Substitutions in a minibinder against a DUF211 domain-containing protein

The target was a DUF211 domain-containing protein from the TACK group.

Target sequence: MAVSIRRLVLDSLKPREISIIELSRVLCQVTGVEEVDITVTEVDAKTETIKLIIRGSNINYENLSKVMGEYGVAIRSIDEINVSKTKMVPQKK

Starting minibinder sequence: SEERRRRLRRLVAFLTEQIAAARRLLAQEGGGEVGPEGARFLRESLSARFLEAFLARQGSRRYRLDARLRRKVESMLRAYELQRRTARQALAQ

Modelled complex:
Amino acid sequence: MAVSIRRLVLDSLKPREISIIELSRVLCQVTGVEEVDITVTEVDAKTETIKLIIRGSNINYENLSKVMGEYGVAIRSIDEINVSKTKMVPQKK
Amino acid sequence: SEERRRRLRRLVAFLTEQIAAARRLLAQEGGGEVGPEGARFLRESLSARFLEAFLARQGSRRYRLDARLRRKVESMLRAYELQRRTARQALAQ
């Protein structure tokens, strides 16, 4: 039984020196990712807490987390996940 | 890339120093004054805005390790540990 991850909401820690503009562009290039929303929720001297909303047709979480790690972004928790069975469909209403 | 790996190595080195400093600060018993090393850690890790508000609330020019500051430092320690683990894992790949 195959499932496709359509949306993830991630609570993460980003080094301050990495811009959310650069991070969003990089994450949009991950296979299966179509949209990325990044919100900075807390700023400390060297670290920012960010909320990421990742949308796509068939998101590969392992690849996504690997790319995030290469930029020093640590995933603290997966706060929301949306999955669907068997079909890759456009966004549902 | 070699640039991302150098960035990650610098991040790991920085986090290693900050983790040790946070642990030494938290080893202090009670809510007494924070010494010079602890004060440096606070300035390097927390926002200036947070620290200014904290000192104003305490009515002091020196930091005291009360329950509130201790909780904030513990939170920062956990964040730094996660970031270091993530960066180390990325470097191992």

All structures and effects on binding described here were computed, and none was measured in an experiment.

The first step, K72->R in helix 4 of the binder, was predicted to improve binding. The lysine had formed a salt bridge with target E42. Arginine kept it and also paired with target D44, while binder R4 gained a contact with target E70. The broad guanidinium group probably spanned these neighbouring carboxylates better than a lysine amine could. This variant became the reference, the best design so far and the basis for further substitutions and comparisons.

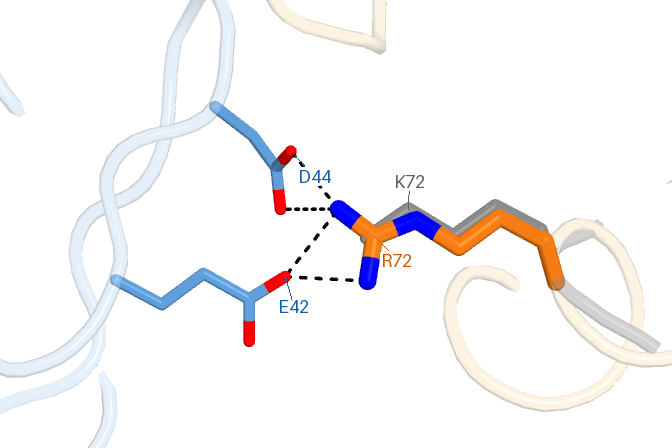
K72->R beside target E42 and D44, with the old side chain in gray, the new one in orange and target residues in blue. Here and below, any dashes link polar atoms that lie close in one sampled model; the description keeps to bonds found in a majority of the models.

With L8->Y in binder helix 1, the design ranked far lower. Leucine had rested against target E70, whereas tyrosine lay against both G69 and E70, with the binder in a different orientation. The ring may have been too large for the original arrangement, and L8 was retained.

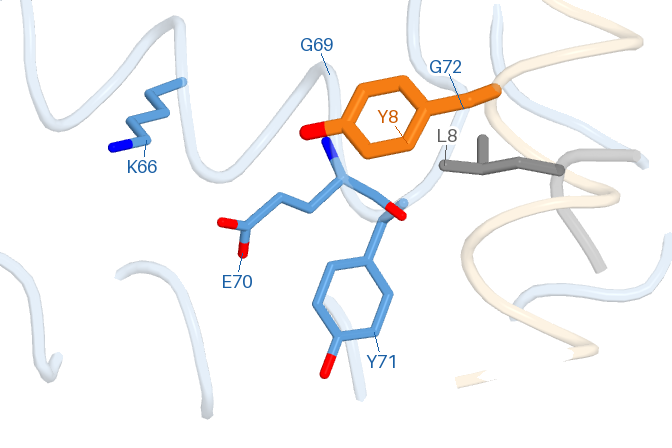
L8->Y with target K66, G69, E70, Y71 and G72.

In binder helix 4, L82->V was predicted to impair binding. Leucine had packed against target A74 and R76, both in strand structure. Valine found no lasting partner and the binder shifted, which suggested that the shorter, beta-branched side chain could not reach this surface. The reference kept L82.

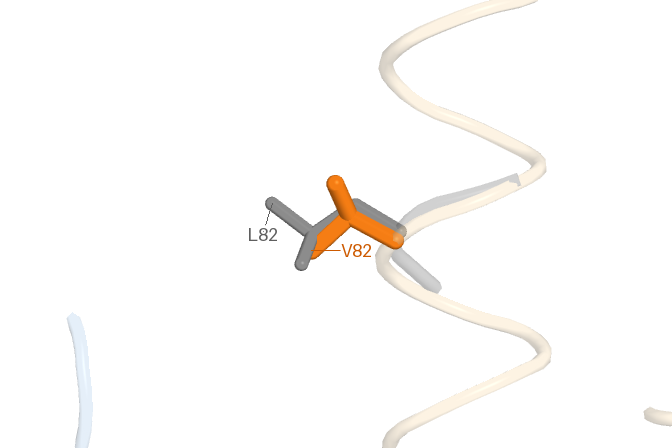
L82->V, with the reference binder superimposed on the variant's pose.

The substitution R4->P in binder helix 1 left the ranking essentially unchanged. Arginine had lain against target E70 and Y71 and hydrogen-bonded to Y71, and proline maintained none of this. Those contacts apparently contributed little, and a proline so near the start of a helix may have cost little in folding. The substitution was not carried forward.

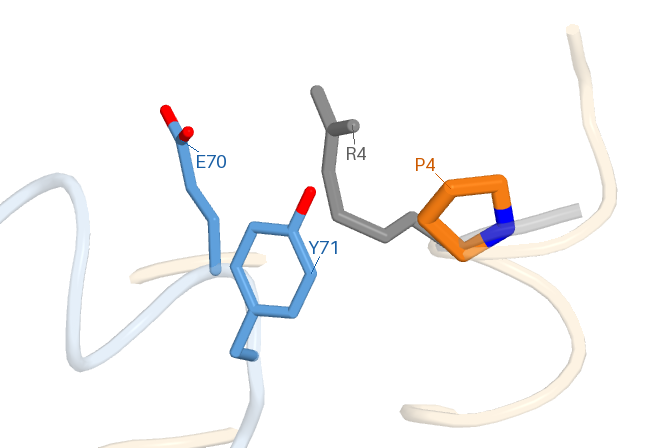
R4->P with target E70 and Y71.

When the binder received L82->W, the modelled interface deteriorated sharply. Where leucine had fitted against target A74 and R76, the tryptophan variant could not be placed reliably on the target at all. The bulky indole was a plausible cause, though there was no dependable structure to confirm a clash. Leucine stayed.

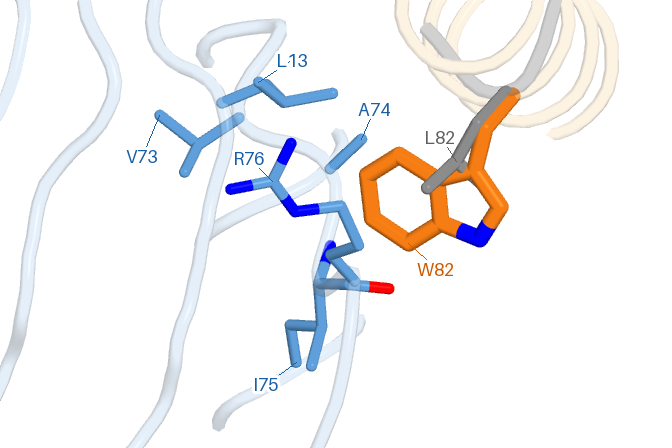
L82->W overlaid on the reference pose, with target L13, V73, A74, I75 and R76.

R72->L in the binder was predicted to diminish binding greatly. Leucine had no charge with which to replace the salt bridges to target E42 and D44, and the binder's position became uncertain. This suggested that the charge pairing helped anchor helix 4, and R72 was kept.

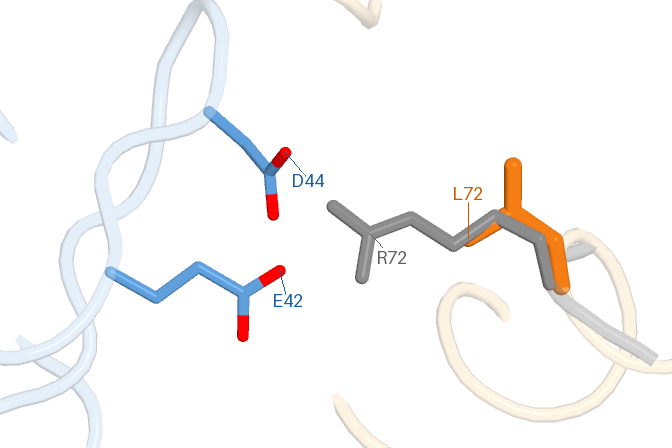
R72->L overlaid on the reference pose, with target E42 and D44.

The binder carrying L82->F ranked far lower and was set aside. It adopted another pose, in which phenylalanine only grazed target E62 and the packing against target A74 and R76 was gone. As with tryptophan, a rigid aromatic ring seemed a poor match for the site despite being hydrophobic.

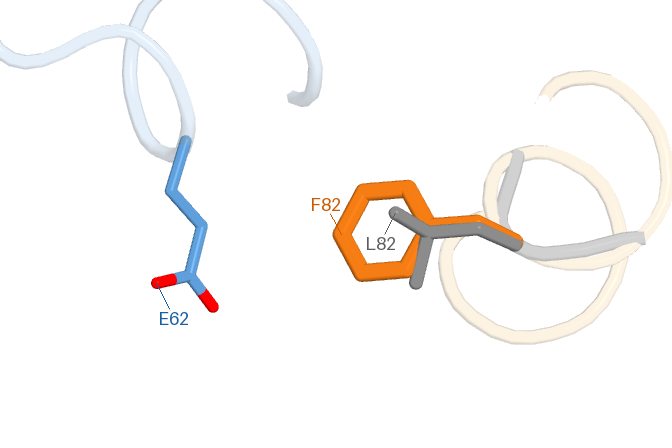
L82->F and target E62, with the reference binder superimposed on the variant's pose.

After R72->N, the binder was predicted to bind more weakly. It sat differently on the target, and asparagine made no persistent contact in place of the salt bridges to target E42 and D44. Polarity without length or positive charge appeared insufficient, and the reference was unchanged.

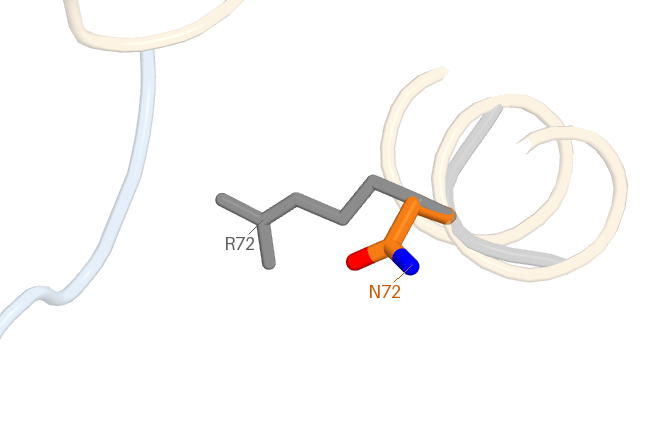
R72->N, with the reference binder superimposed on the variant's pose.

In a binder loop, L46->Y was predicted to impair binding severely. Leucine had only brushed target D44 and A45, yet the tyrosine variant had no well-defined placement. Such light contacts did not explain so large an effect. L46 remained.

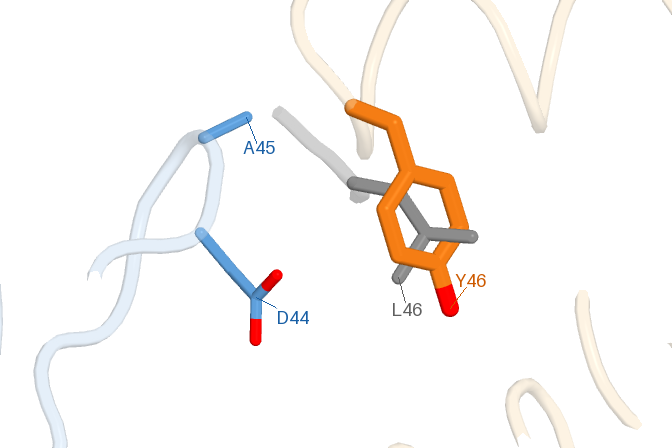
L46->Y overlaid on the reference pose, with target D44 and A45.

The next step, binder R72->Y, ranked far below the reference and was dropped. The pairing of arginine with target E42 and D44 gave way to a complex with no reliable geometry. Tyrosine offered size and a hydroxyl group but, like leucine and asparagine, lacked the positive charge that this acidic patch seemed to require.

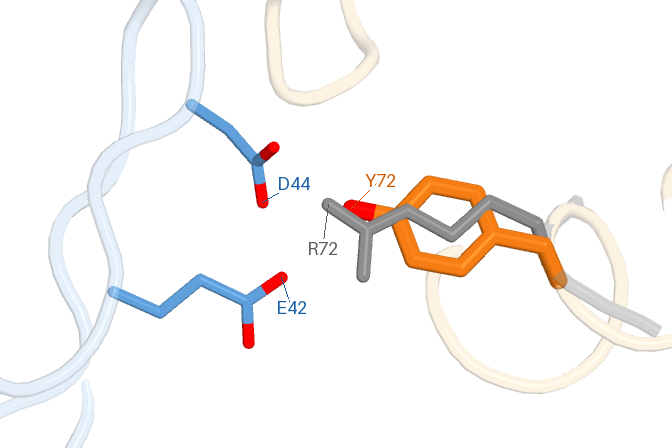
R72->Y overlaid on the reference pose, with target E42 and D44.

The modelled interface deteriorated greatly with S47->I in the binder loop. Serine had made glancing contact with target V43, D44 and A45, while isoleucine held no stable contact and the binder moved. A small polar residue may have let the loop lie close to the target in a way that a branched hydrophobic one could not. Serine was retained.

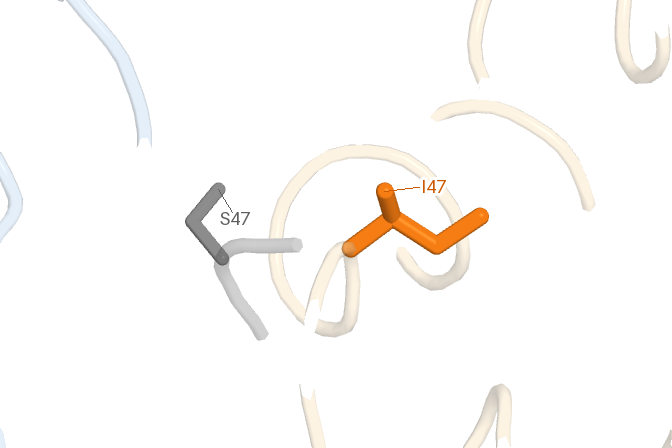
S47->I, with the reference binder superimposed on the variant's pose.

Q83->M in binder helix 4 was predicted to boost binding. In the reference, glutamine had touched target L13 and hydrogen-bonded to target T47. Methionine gave up that bond but settled against target L13, K14, P15, T47 and A74. Its flexible, nonpolar side chain probably suited this largely hydrophobic patch well enough to outweigh the loss. The design with R72 and M83 became the reference.

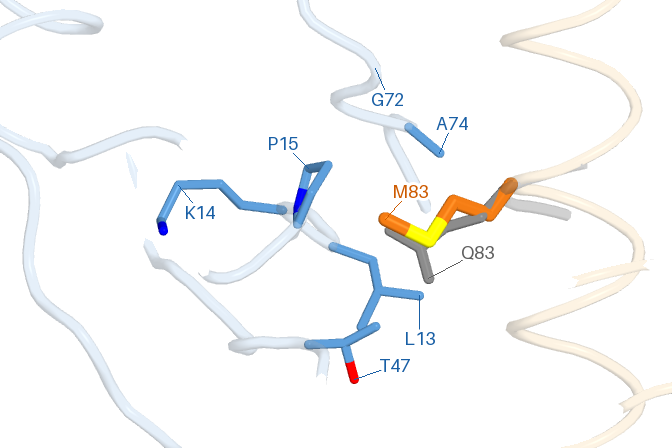
Q83->M with target L13, K14, P15, T47, G72 and A74.

About a turn further along the same helix, T86->N ranked lower. Threonine had packed against target A74, whereas asparagine only skimmed target V73, A74 and I75. The threonine methyl group likely made a better partner for alanine than a polar amide did, and T86 stayed.

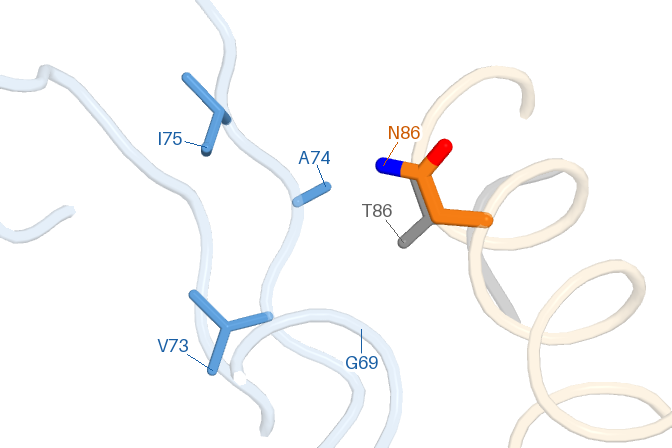
T86->N with target G69, V73, A74 and I75.

With S75->R, also in helix 4, the binder was predicted to bind more tightly. Serine had made no consistent contact, but arginine reached target E42 and formed a salt bridge. Elsewhere, a backbone hydrogen bond appeared between binder S45 and target A45, and binder M83 lost its contact with target A74. Extra positive charge a turn away from binder R72 plausibly reinforced the pairing with the acidic patch, although the backbone bond may also have helped. R75 joined R72 and M83 in the reference.

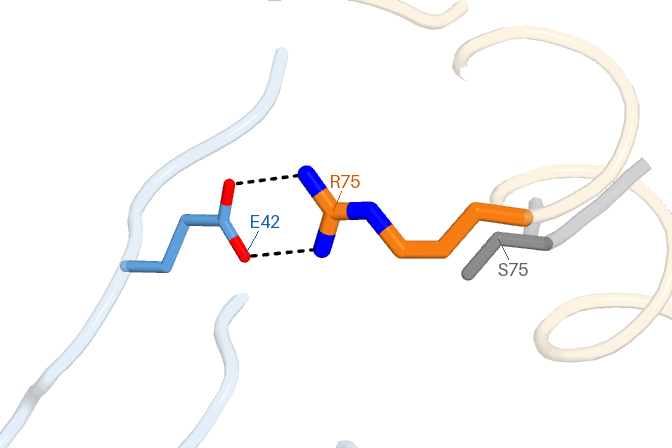
S75->R with target E42.

Binder L82->R was predicted to diminish binding sharply and was not adopted. Arginine still lay against target R76 but lost the contact that leucine had made with target A74. The lost nonpolar packing and the proximity of like charges could both have contributed.

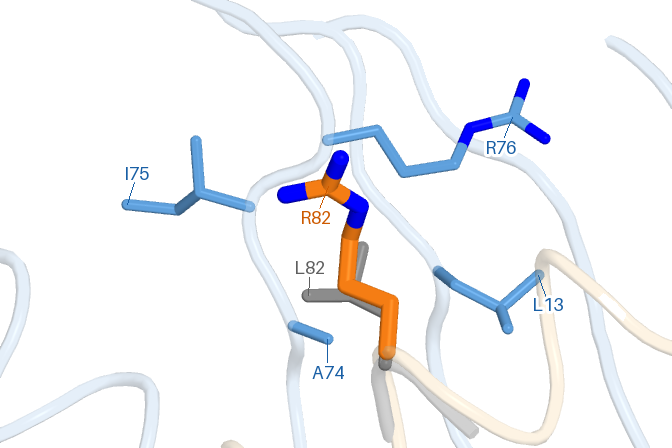
L82->R with target L13, A74, I75 and R76.

In binder helix 1, L8->D ranked far lower, and the reference stood. Leucine had leaned on target E70, while aspartate kept no regular contact and may have been repelled by that glutamate. Taken with the tyrosine result, this pointed to a preference for a medium-sized aliphatic side chain.

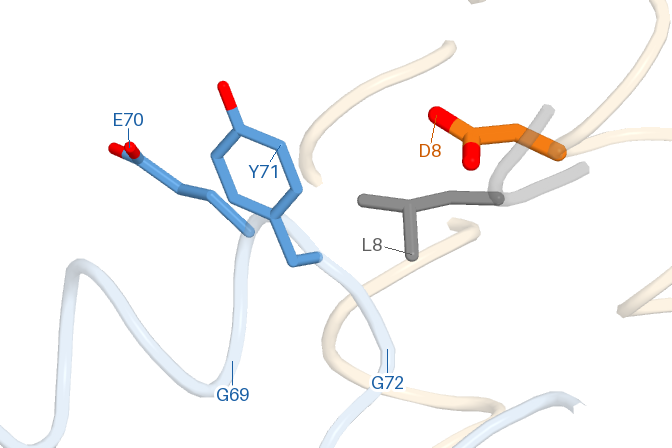
L8->D with target G69, E70, Y71 and G72.

The best design overall combined K72->R, Q83->M and S75->R. It ranked far higher than the starting design, and its interface was predicted with confidence.

Final minibinder sequence: SEERRRRLRRLVAFLTEQIAAARRLLAQEGGGEVGPEGARFLRESLSARFLEAFLARQGSRRYRLDARLRRRVERMLRAYELMRRTARQALAQ

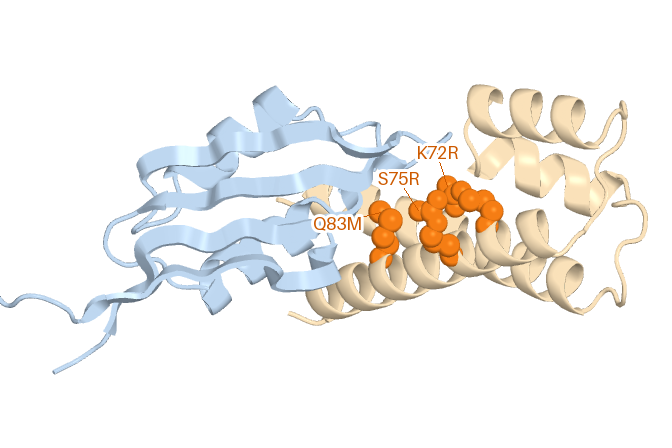
The whole final complex, with the target in pale blue, the binder in pale orange and the side chains from K72->R, S75->R and Q83->M as orange spheres.

The predictions favored a binder whose helix 4 presented positive charge followed by closely fitted nonpolar groups. Arginine was preferred at binder position 72, facing target E42 and D44, and at position 75, facing E42. Further along, the preferred binder residues were leucine at 82 against target A74 and R76, methionine at 83 across target L13, K14, P15 and T47, and threonine at 86 against target A74. Outside that helix, the predictions favored keeping binder L8 against target E70, along with binder L46 and S47 in the loop. In the final model this stretch formed hydrogen bonds involving the backbone, from binder S45 to target A45 and from binder S47 to target D44. Binder L11, F14, A79, A90 and Q93 also touched the target but were not varied, and the contacts of binder R4 appeared dispensable.

The binder substitutions to avoid, by these predictions, were uncharged residues at 72, shorter, aromatic or positively charged residues at 82, tyrosine or aspartate at 8, asparagine at 86, and bulkier side chains at 46 and 47.